# Primase minibinder: a review of interface mutations

The target was primase.

Target sequence: MSNPVFDRFEKKSNLTKSHRRSKTQEREVAKRVGGRLTPASGAREVKGDVRVKRVVRIECKTTKNKSFSVTREMIEKLEMAATLSGEMPVLVVEFNDGAGRKQGELVICPSYVLDDLVEVN

Starting minibinder: PDERAVRVLQVILIQIRRSPNLAYHARIYGALREEASRAQRRALRDAFRAHPDEIERALRQGGEAHGDEYRDQIRELLDELIAWAEAVDND

Predicted structure:
């Protein structure tokens, strides 16, 4: 049960199950890849939730739905930030059951990221 | 050359080999011109100068994968970016 006093002190940090799951996903991804969370200093120009410096820039999404729509615009914004920092863009989508339990996870990236991983040049 | 600039170059070259989307390449190169500091521009110039063989290899591989018209067009875009970087100390 959330603490009502805590919920009143930060407008954007009034936590819900969905918001808490999104933050948990970011931390789990950062731990798994050995990366750092992107600072939440209010700067909107910093794209990607998790970085491994000069390797990969990761945007994290979680959904209770059985599908997730990936748009070209979504990927291009991440690609722009990643390229400018010399990093590969990766989108990680977690599917959950609406109760915060992870049901699956996909990695979506431009095809050249895959080629870089296997080094088929 | 500076490690960050070399990594940016490496990402650009991978993109040249694997993606035939010229409009996207142009948009990325435009963003580099817009956002790079003078120091970053100079570091990119030095990276371009240090890696001419890698650049030519990426263009050749891009052409092999996506055709000669693509190679010629992406070469033009990349040459413009290189010329921009070379001009860093001009008034």
């Amino acid at each position: 049960m959330s603490n009502p006093v805590f919920d009143r002190f930060e407008k954007k940090s009034n936590l819900t199950k969905s918001h808490r799951r999104s933050k948990t996903q970011e931390r789990e991804v950062a731990k798994r890849v050995g990366g750092r969370l992107t600072p939440a200093s209010g700067a909107r120009e910093v794209k990607g939730d998790v970085r491994v410096k000069r390797v990969v820039r990761i945007e994290c999404k979680t959904t209770k739905n059985k599908s997730f729509s990936v748009t070209r615009e979504m990927i291009e914004k991440l690609e722009m930030a990643a390229t400018l920092s010399g990093e590969m863009p990766v989108l990680v989508v977690e599917f959950n059951d609406g109760a915060g339990r992870k049901q699956g996870e996909l990695v979506i990236c431009p095809s050249y990221v895959l080629d870089d991983l296997v080094e088929v040049n | 050359p500076d490690e960050r600039a070399v990594r940016v170059l490496q990402v650009i070259l991978i993109q040249i080999r694997r993606s035939p989307n010229l409009a996207y390449h142009a948009r990325i190169y435009g963003a580099l011109r817009e956002e790079a500091s003078r120091a970053q521009r100079r570091a990119l110039r030095d990276a371009f100068r240090a890696h001419p063989d890698e650049i030519e290899r990426a263009l050749r591989q891009g052409g092999e994968a996506h055709g000669d018209e693509y190679r010629d067009q992406i070469r033009e875009l990349l040459d413009e970016l290189i010329a921009w970087a070379e001009a860093v100390d001009n008034d």

All structures and outcomes here were computed, not measured, with each effect derived by comparing predicted interfaces.

## Along the binder's helices

When R7D/V8M/V11A was introduced into helix 1, the predicted complex was weaker than that of the starting design, which served as the parent. The mutations reversed a charge, lengthened one hydrophobic side chain and shortened another. Neither design could be placed reliably on the target, so no contact explained the loss.

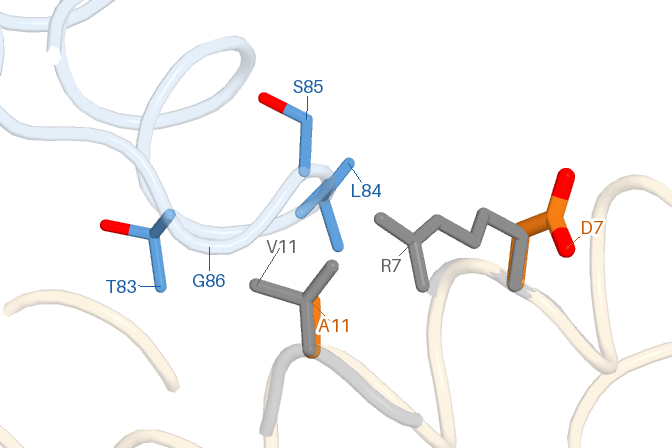
V11A and R7D near target Thr83 to Gly86, with the parent overlaid on the variant's pose, old side chains in gray, new ones in orange and target residues in blue. These views use one predicted model apiece and draw its polar contacts as dashes; the discussion ignores those that don't recur across predictions.

The R4K/V11L/Y24Q variant reduced predicted binding. Two conservative changes in helix 1 came with the exchange of an aromatic ring for an amide in helix 2. Docking remained uncertain, and their effects could not be separated.

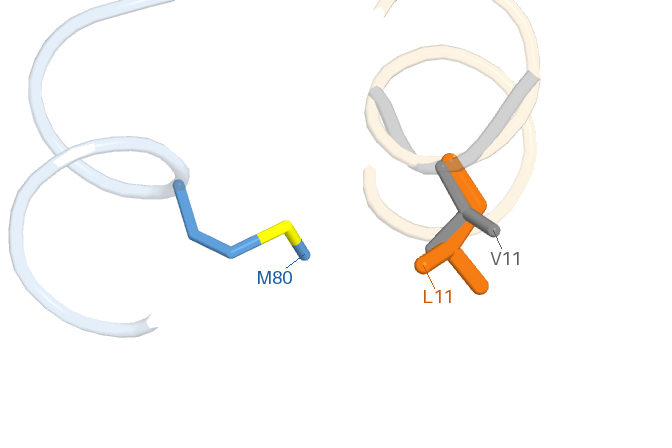
V11L near target Met80, with the parent overlaid on the variant's pose.

For Q15Y, the direction of predicted binding was downward. A flexible amide in helix 1 became a bulky ring, but there was no dependable model of what either touched.

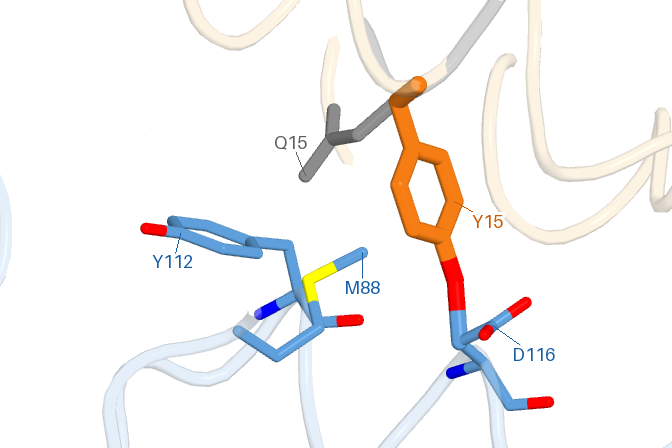
Q15Y near target Met88, Tyr112 and Asp116, with the parent superimposed on the variant.

With A83R in helix 5, the modelled complex was about as tight as before. Adding a long, positive side chain there left the binder's placement unresolved, and the starting design remained the parent.

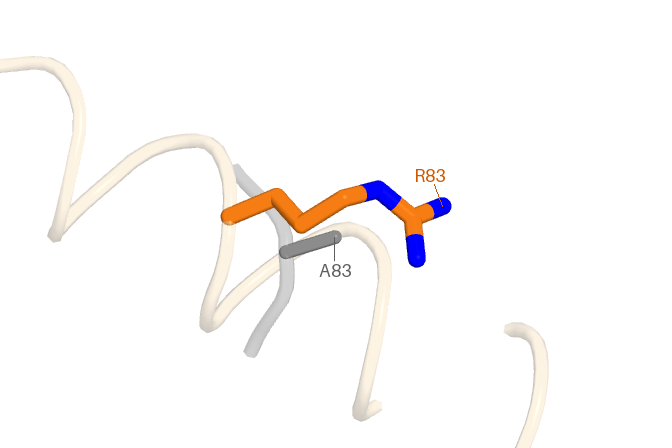
A83R, with no target residue near enough to be drawn.

The I14S/Q15P/Y24H variant lowered computed binding. Proline may have disturbed helix 1, while serine removed hydrophobic surface and histidine put a smaller, more polar ring in helix 2. Without a settled complex, the cause stayed open.

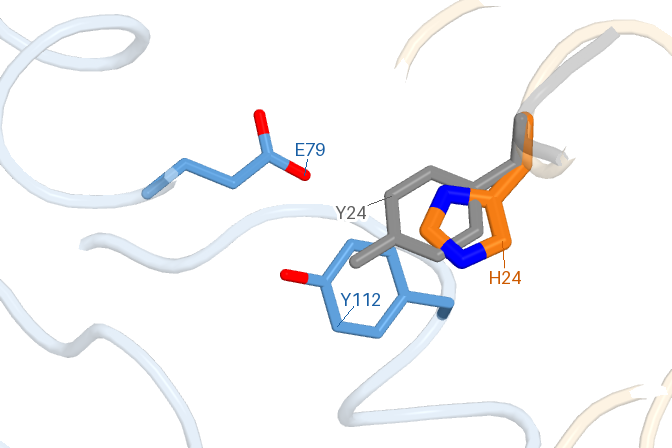
Y24H near target Glu79 and Tyr112, with the parent overlaid on the variant's pose.

For V8H/R17L/R27D, predicted binding moved downward. The variant removed two arginines and added an aspartate, which might be unfavorable near acidic target residues, although the docking was too uncertain to show this.

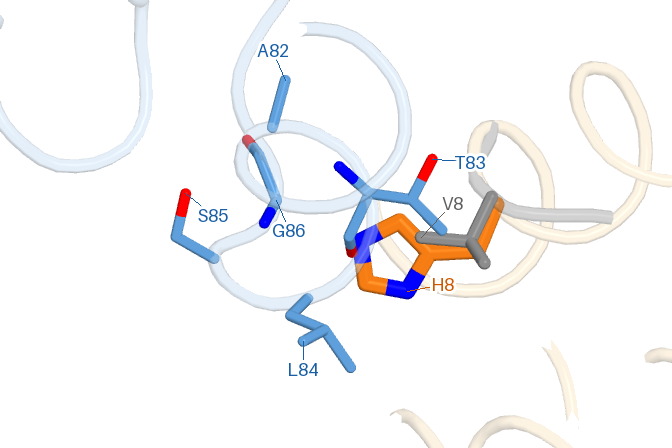
V8H near target Ala82 to Gly86, with the parent superimposed on the variant.

When R7Y was introduced, the predicted complex was weaker. Both variants that replaced binder Arg7 had now fared poorly, suggesting that its charge or reach mattered, but no reliable contacts were available to support that reading.

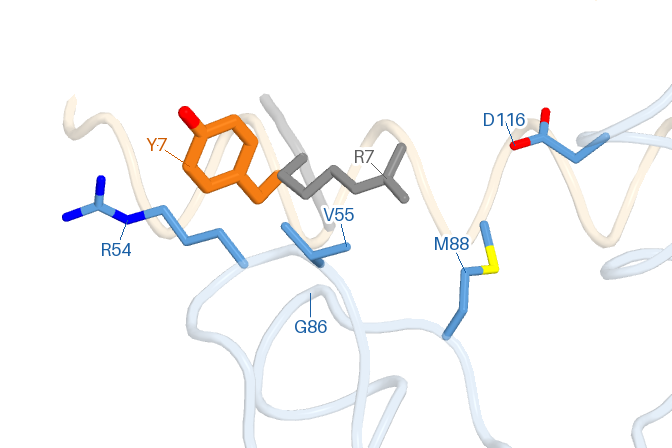
R7Y near target Arg54, Val55, Gly86, Met88 and Asp116.

The Y24M variant greatly improved predicted binding and became the parent. Where the tyrosine design had no well-defined placement, this one docked with confidence, with Met24 in binder helix 2 resting against target Glu79. A slim, flexible methionine may fit along the glutamate's methylene groups more easily than a rigid ring. Glutamine and histidine had been tried here only alongside other mutations, so their own merits were unknown.

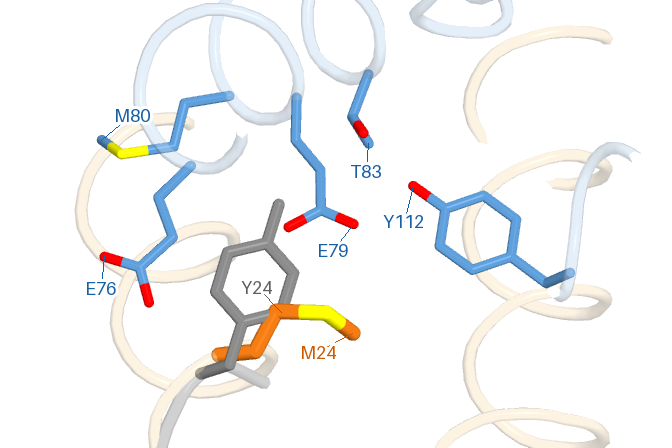
Y24M near target Glu76, Glu79, Met80, Thr83 and Tyr112.

## Helix 1 and the surface around target Tyr112

For V11N/I14S/R18H, predicted binding fell sharply. In the parent, Val11 lay against target Thr83 and Gly86, and Ile14 against target Met88 and Asp116. Their replacements made hydrogen bonds instead, Asn11 to the target's Glu87 backbone and Ser14 to its Asp116. His18 kept the arginine's packing with target Tyr112 and Asp115 but not its salt bridge to Glu119.

Elsewhere, binder Arg7 lost its hydrogen bond to the target's Gly86 backbone and Arg17 its salt bridge to target Glu119, while Met24 gained contact with target Glu76 and Met80. The new hydrogen bonds apparently could not repay the lost packing and charge pairing, though no single mutation could be blamed.

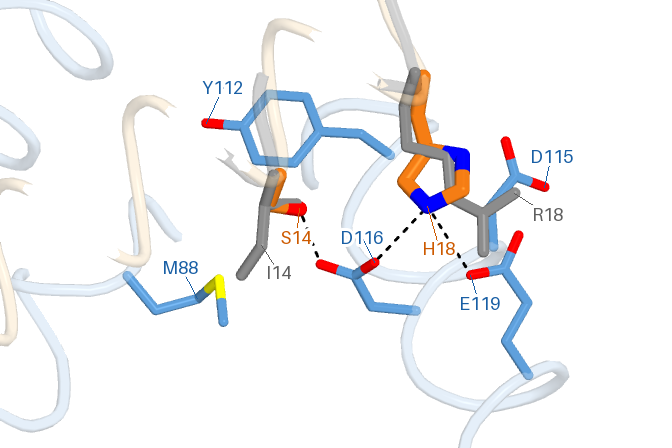
R18H and I14S near target Met88, Tyr112, Asp115, Asp116 and Glu119.

When R18M was introduced alone, the modelled complex was weaker. Methionine still lay against target Tyr112 and Asp115 but could not form the salt bridge to Glu119. Gains elsewhere, including a salt bridge from binder Arg7 to target Asp116 and extra packing by binder Val11 and Ile14, did not compensate. Methionine seemed to give up the charge without offering a better packing surface in return.

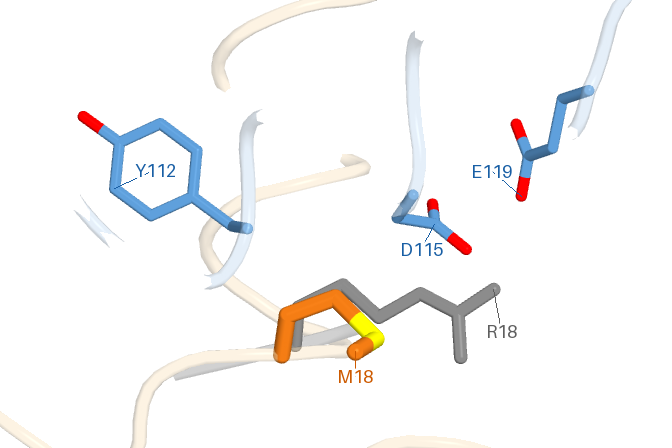
R18M near target Tyr112, Asp115 and Glu119.

The I14M/Q15M/A31S variant severely reduced predicted binding, and the docking became uncertain again. In the parent, Ile14 had covered target Met88 and Asp116, Gln15 had hydrogen-bonded to target Thr83 and Tyr112, and Ala31 had touched target Leu84. Methionine cannot reproduce an amide's hydrogen bonds or isoleucine's branched shape, and serine brings a hydroxyl to a hydrophobic contact. Any of these could have contributed.

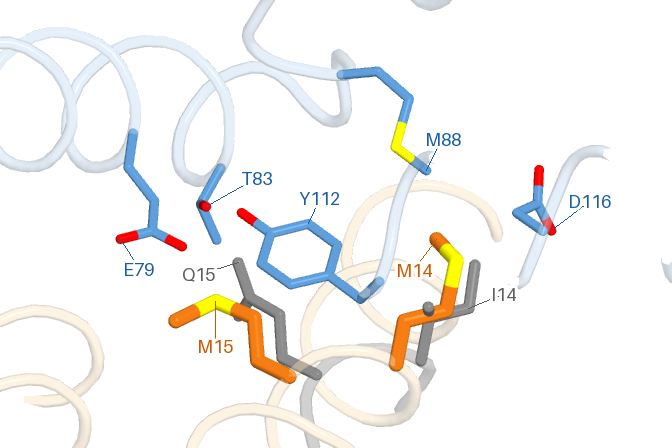
I14M and Q15M near target Glu79, Thr83, Met88, Tyr112 and Asp116.

## Around target Thr83

For I28F, the direction of computed binding was steeply downward. Ile28 in binder helix 2 had sat against Glu79 and Thr83, one turn apart on a target helix. With phenylalanine, the binder no longer had a reliable placement, plausibly because the ring was too large for the space between the helices.

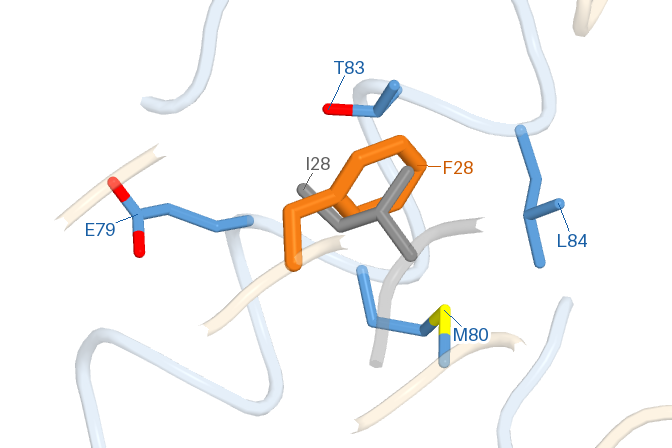
I28F near target Glu79, Met80, Thr83 and Leu84.

When I28Q was introduced, the predicted complex was weaker. Glutamine stayed against target Thr83 and hydrogen-bonded to it, but lost the contact with Glu79. Binder Ala31 picked up target Met80, while binder Ile14 lost target Asp116. Taken with the phenylalanine result, this suggested that position 28 was best served by a compact hydrophobic side chain.

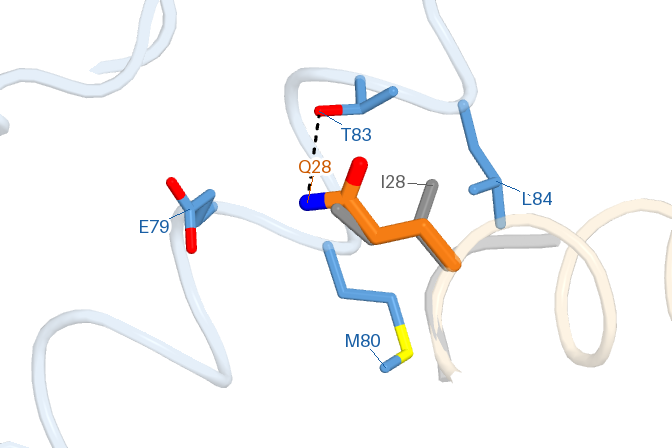
I28Q near target Glu79, Met80, Thr83 and Leu84.

The V8T variant did essentially nothing to predicted binding and was not kept. Val8 in helix 1 had rested on target Gly86. The similarly shaped threonine leaned on target Thr83 and hydrogen-bonded to the backbone of Thr83, Leu84 and Gly86. Binder Met24 and Ala31 also gained contacts, but binder Arg7, Arg17 and Glu35 lost theirs with target Gly86, Glu119 and Leu84, respectively. The gains and losses may have cancelled.

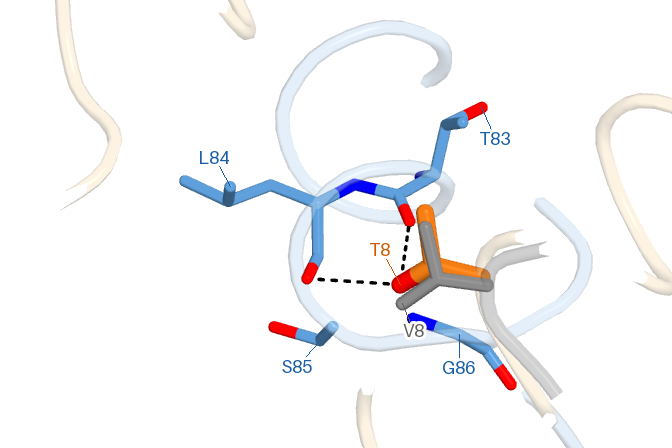
V8T near target Thr83, Leu84, Ser85 and Gly86.

## The ends of helix 1 and the loop after helix 2

For R18Y, predicted binding moved upward, and the variant became the parent. Tyrosine preserved the packing with target Tyr112 and Asp115 while giving up the salt bridge to Glu119. Methionine had done the same and fared worse, so the contacts alone did not explain the gain. A broad ring with a polar tip may suit this partly aromatic, partly acidic surface better than either flexible chain.

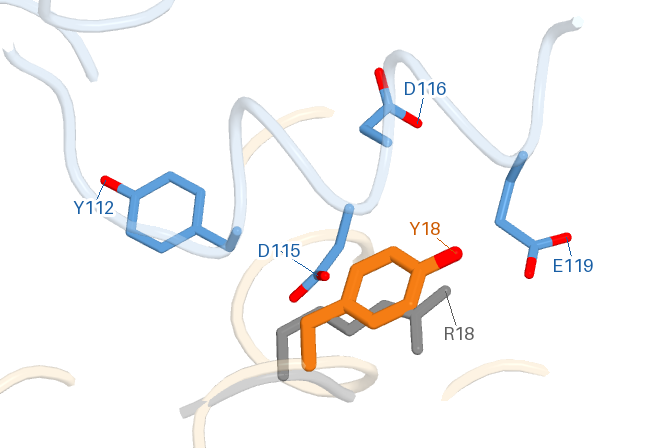
R18Y near target Tyr112, Asp115, Asp116 and Glu119.

When R4Q/A36F/A65R was introduced, the modelled complex was tighter, and all three mutations were carried forward. Binder Arg4 had only grazed target Arg54, Leu84 and Ser85, whereas Gln4 settled against Arg54, perhaps because like charges no longer repelled. In the binder's loop, Phe36 reached target Leu84, where alanine had made no lasting contact. Position 65 in helix 4 had no stable contact before or after. The first two mutations were thus the likelier contributors, but neither was tested alone.

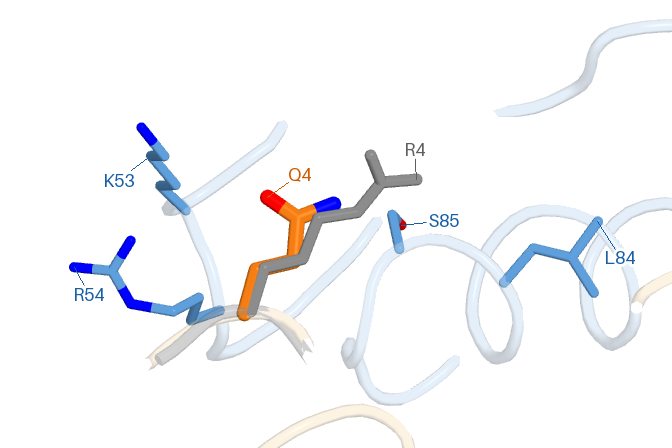
R4Q near target Lys53, Arg54, Leu84 and Ser85.

## The target's Glu76 to Met88 segment

The R27V variant left predicted binding about where it was, and the parent was retained. Arg27 in binder helix 2 had formed a salt bridge with target Glu76. Valine merely brushed target Met80, and neighboring binder Ile28 lost its contact with target Glu79. The salt bridge therefore seemed to add little, as is common when water competes for both charges.

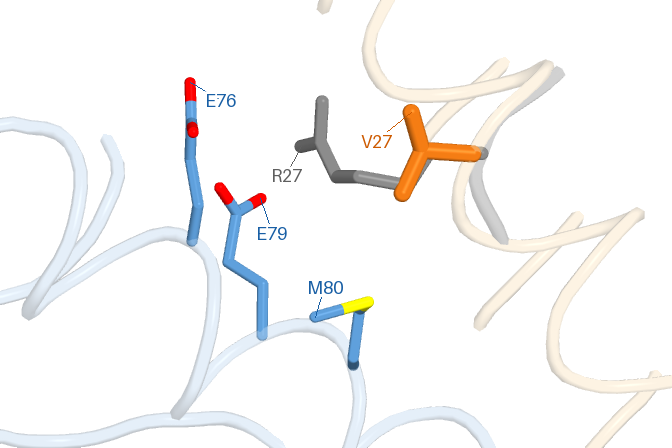
R27V near target Glu76, Glu79 and Met80.

For V11F, predicted binding dropped steeply. Val11 in helix 1 had fitted against target Thr83, Gly86 and Glu87, and the ring traded Thr83 for Met88. Binder Val8 lost target Gly86 and binder Ile14 lost target Met88, although Gln4 gained a hydrogen bond to the target's Leu84 backbone. The larger side chain probably displaced its neighbors from a closely fitting surface.

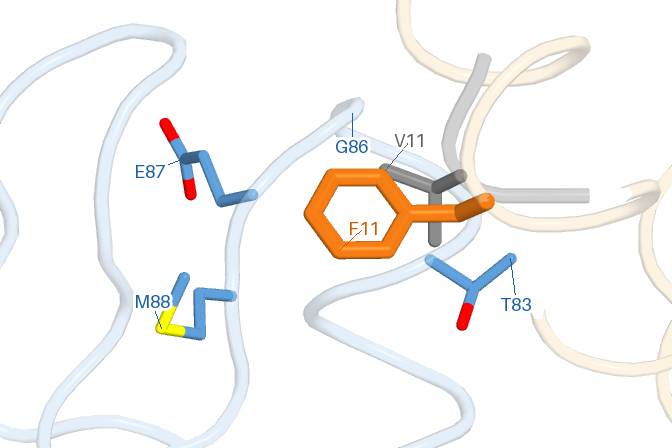
V11F near target Thr83, Gly86, Glu87 and Met88.

## The interface as a whole

The best design carried R4Q/R18Y/Y24M/A36F/A65R and was predicted to bind far better than the start, with a confidently modelled interface.

Its sequence: PDEQAVRVLQVILIQIRYSPNLAMHARIYGALREEFSRAQRRALRDAFRAHPDEIERALRQGGERHGDEYRDQIRELLDELIAWAEAVDND

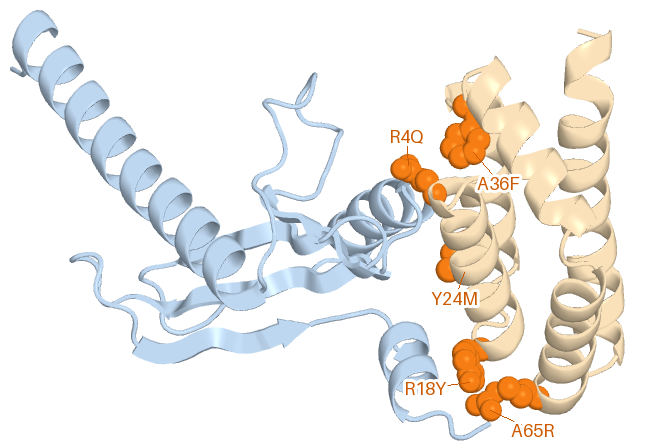
The final complex, with the target in pale blue, the binder in pale orange and side chains that differ from the start as orange spheres.

The predictions favored an interface carried by binder helices 1 and 2. At the start of helix 1, acidic Glu3 and neutral Gln4 met target Arg54, and Arg7 hydrogen-bonded to the target backbone at Arg54 and Gly86. Small branched side chains suited the approach to target Gly86: valine at binder position 11, and valine or threonine at 8. Farther along, hydrophobic Ile14 covered target Met88, the Gln15 amide bridged target Thr83 and Tyr112, and aromatic Tyr18 lay against target Tyr112, Asp115 and Asp116, also hydrogen-bonding to Glu119 in the final model.

On helix 2, the predictions favored flexible methionine at 24 and compact isoleucine at 28, both against target Glu79. Binder Ala31, Leu32, Glu35 and the loop's Phe36 gathered around target Leu84, while the salt bridge from Arg27 appeared dispensable.

They disfavored phenylalanine at binder positions 11 and 28, tyrosine at 24, glutamine at 28 and methionine at 18, as well as tyrosine at 7 or 15 in the poorly docked starting background. Overall, they favored side chains sized to fit closely, and gave no reward for trading that fit for extra hydrogen bonds.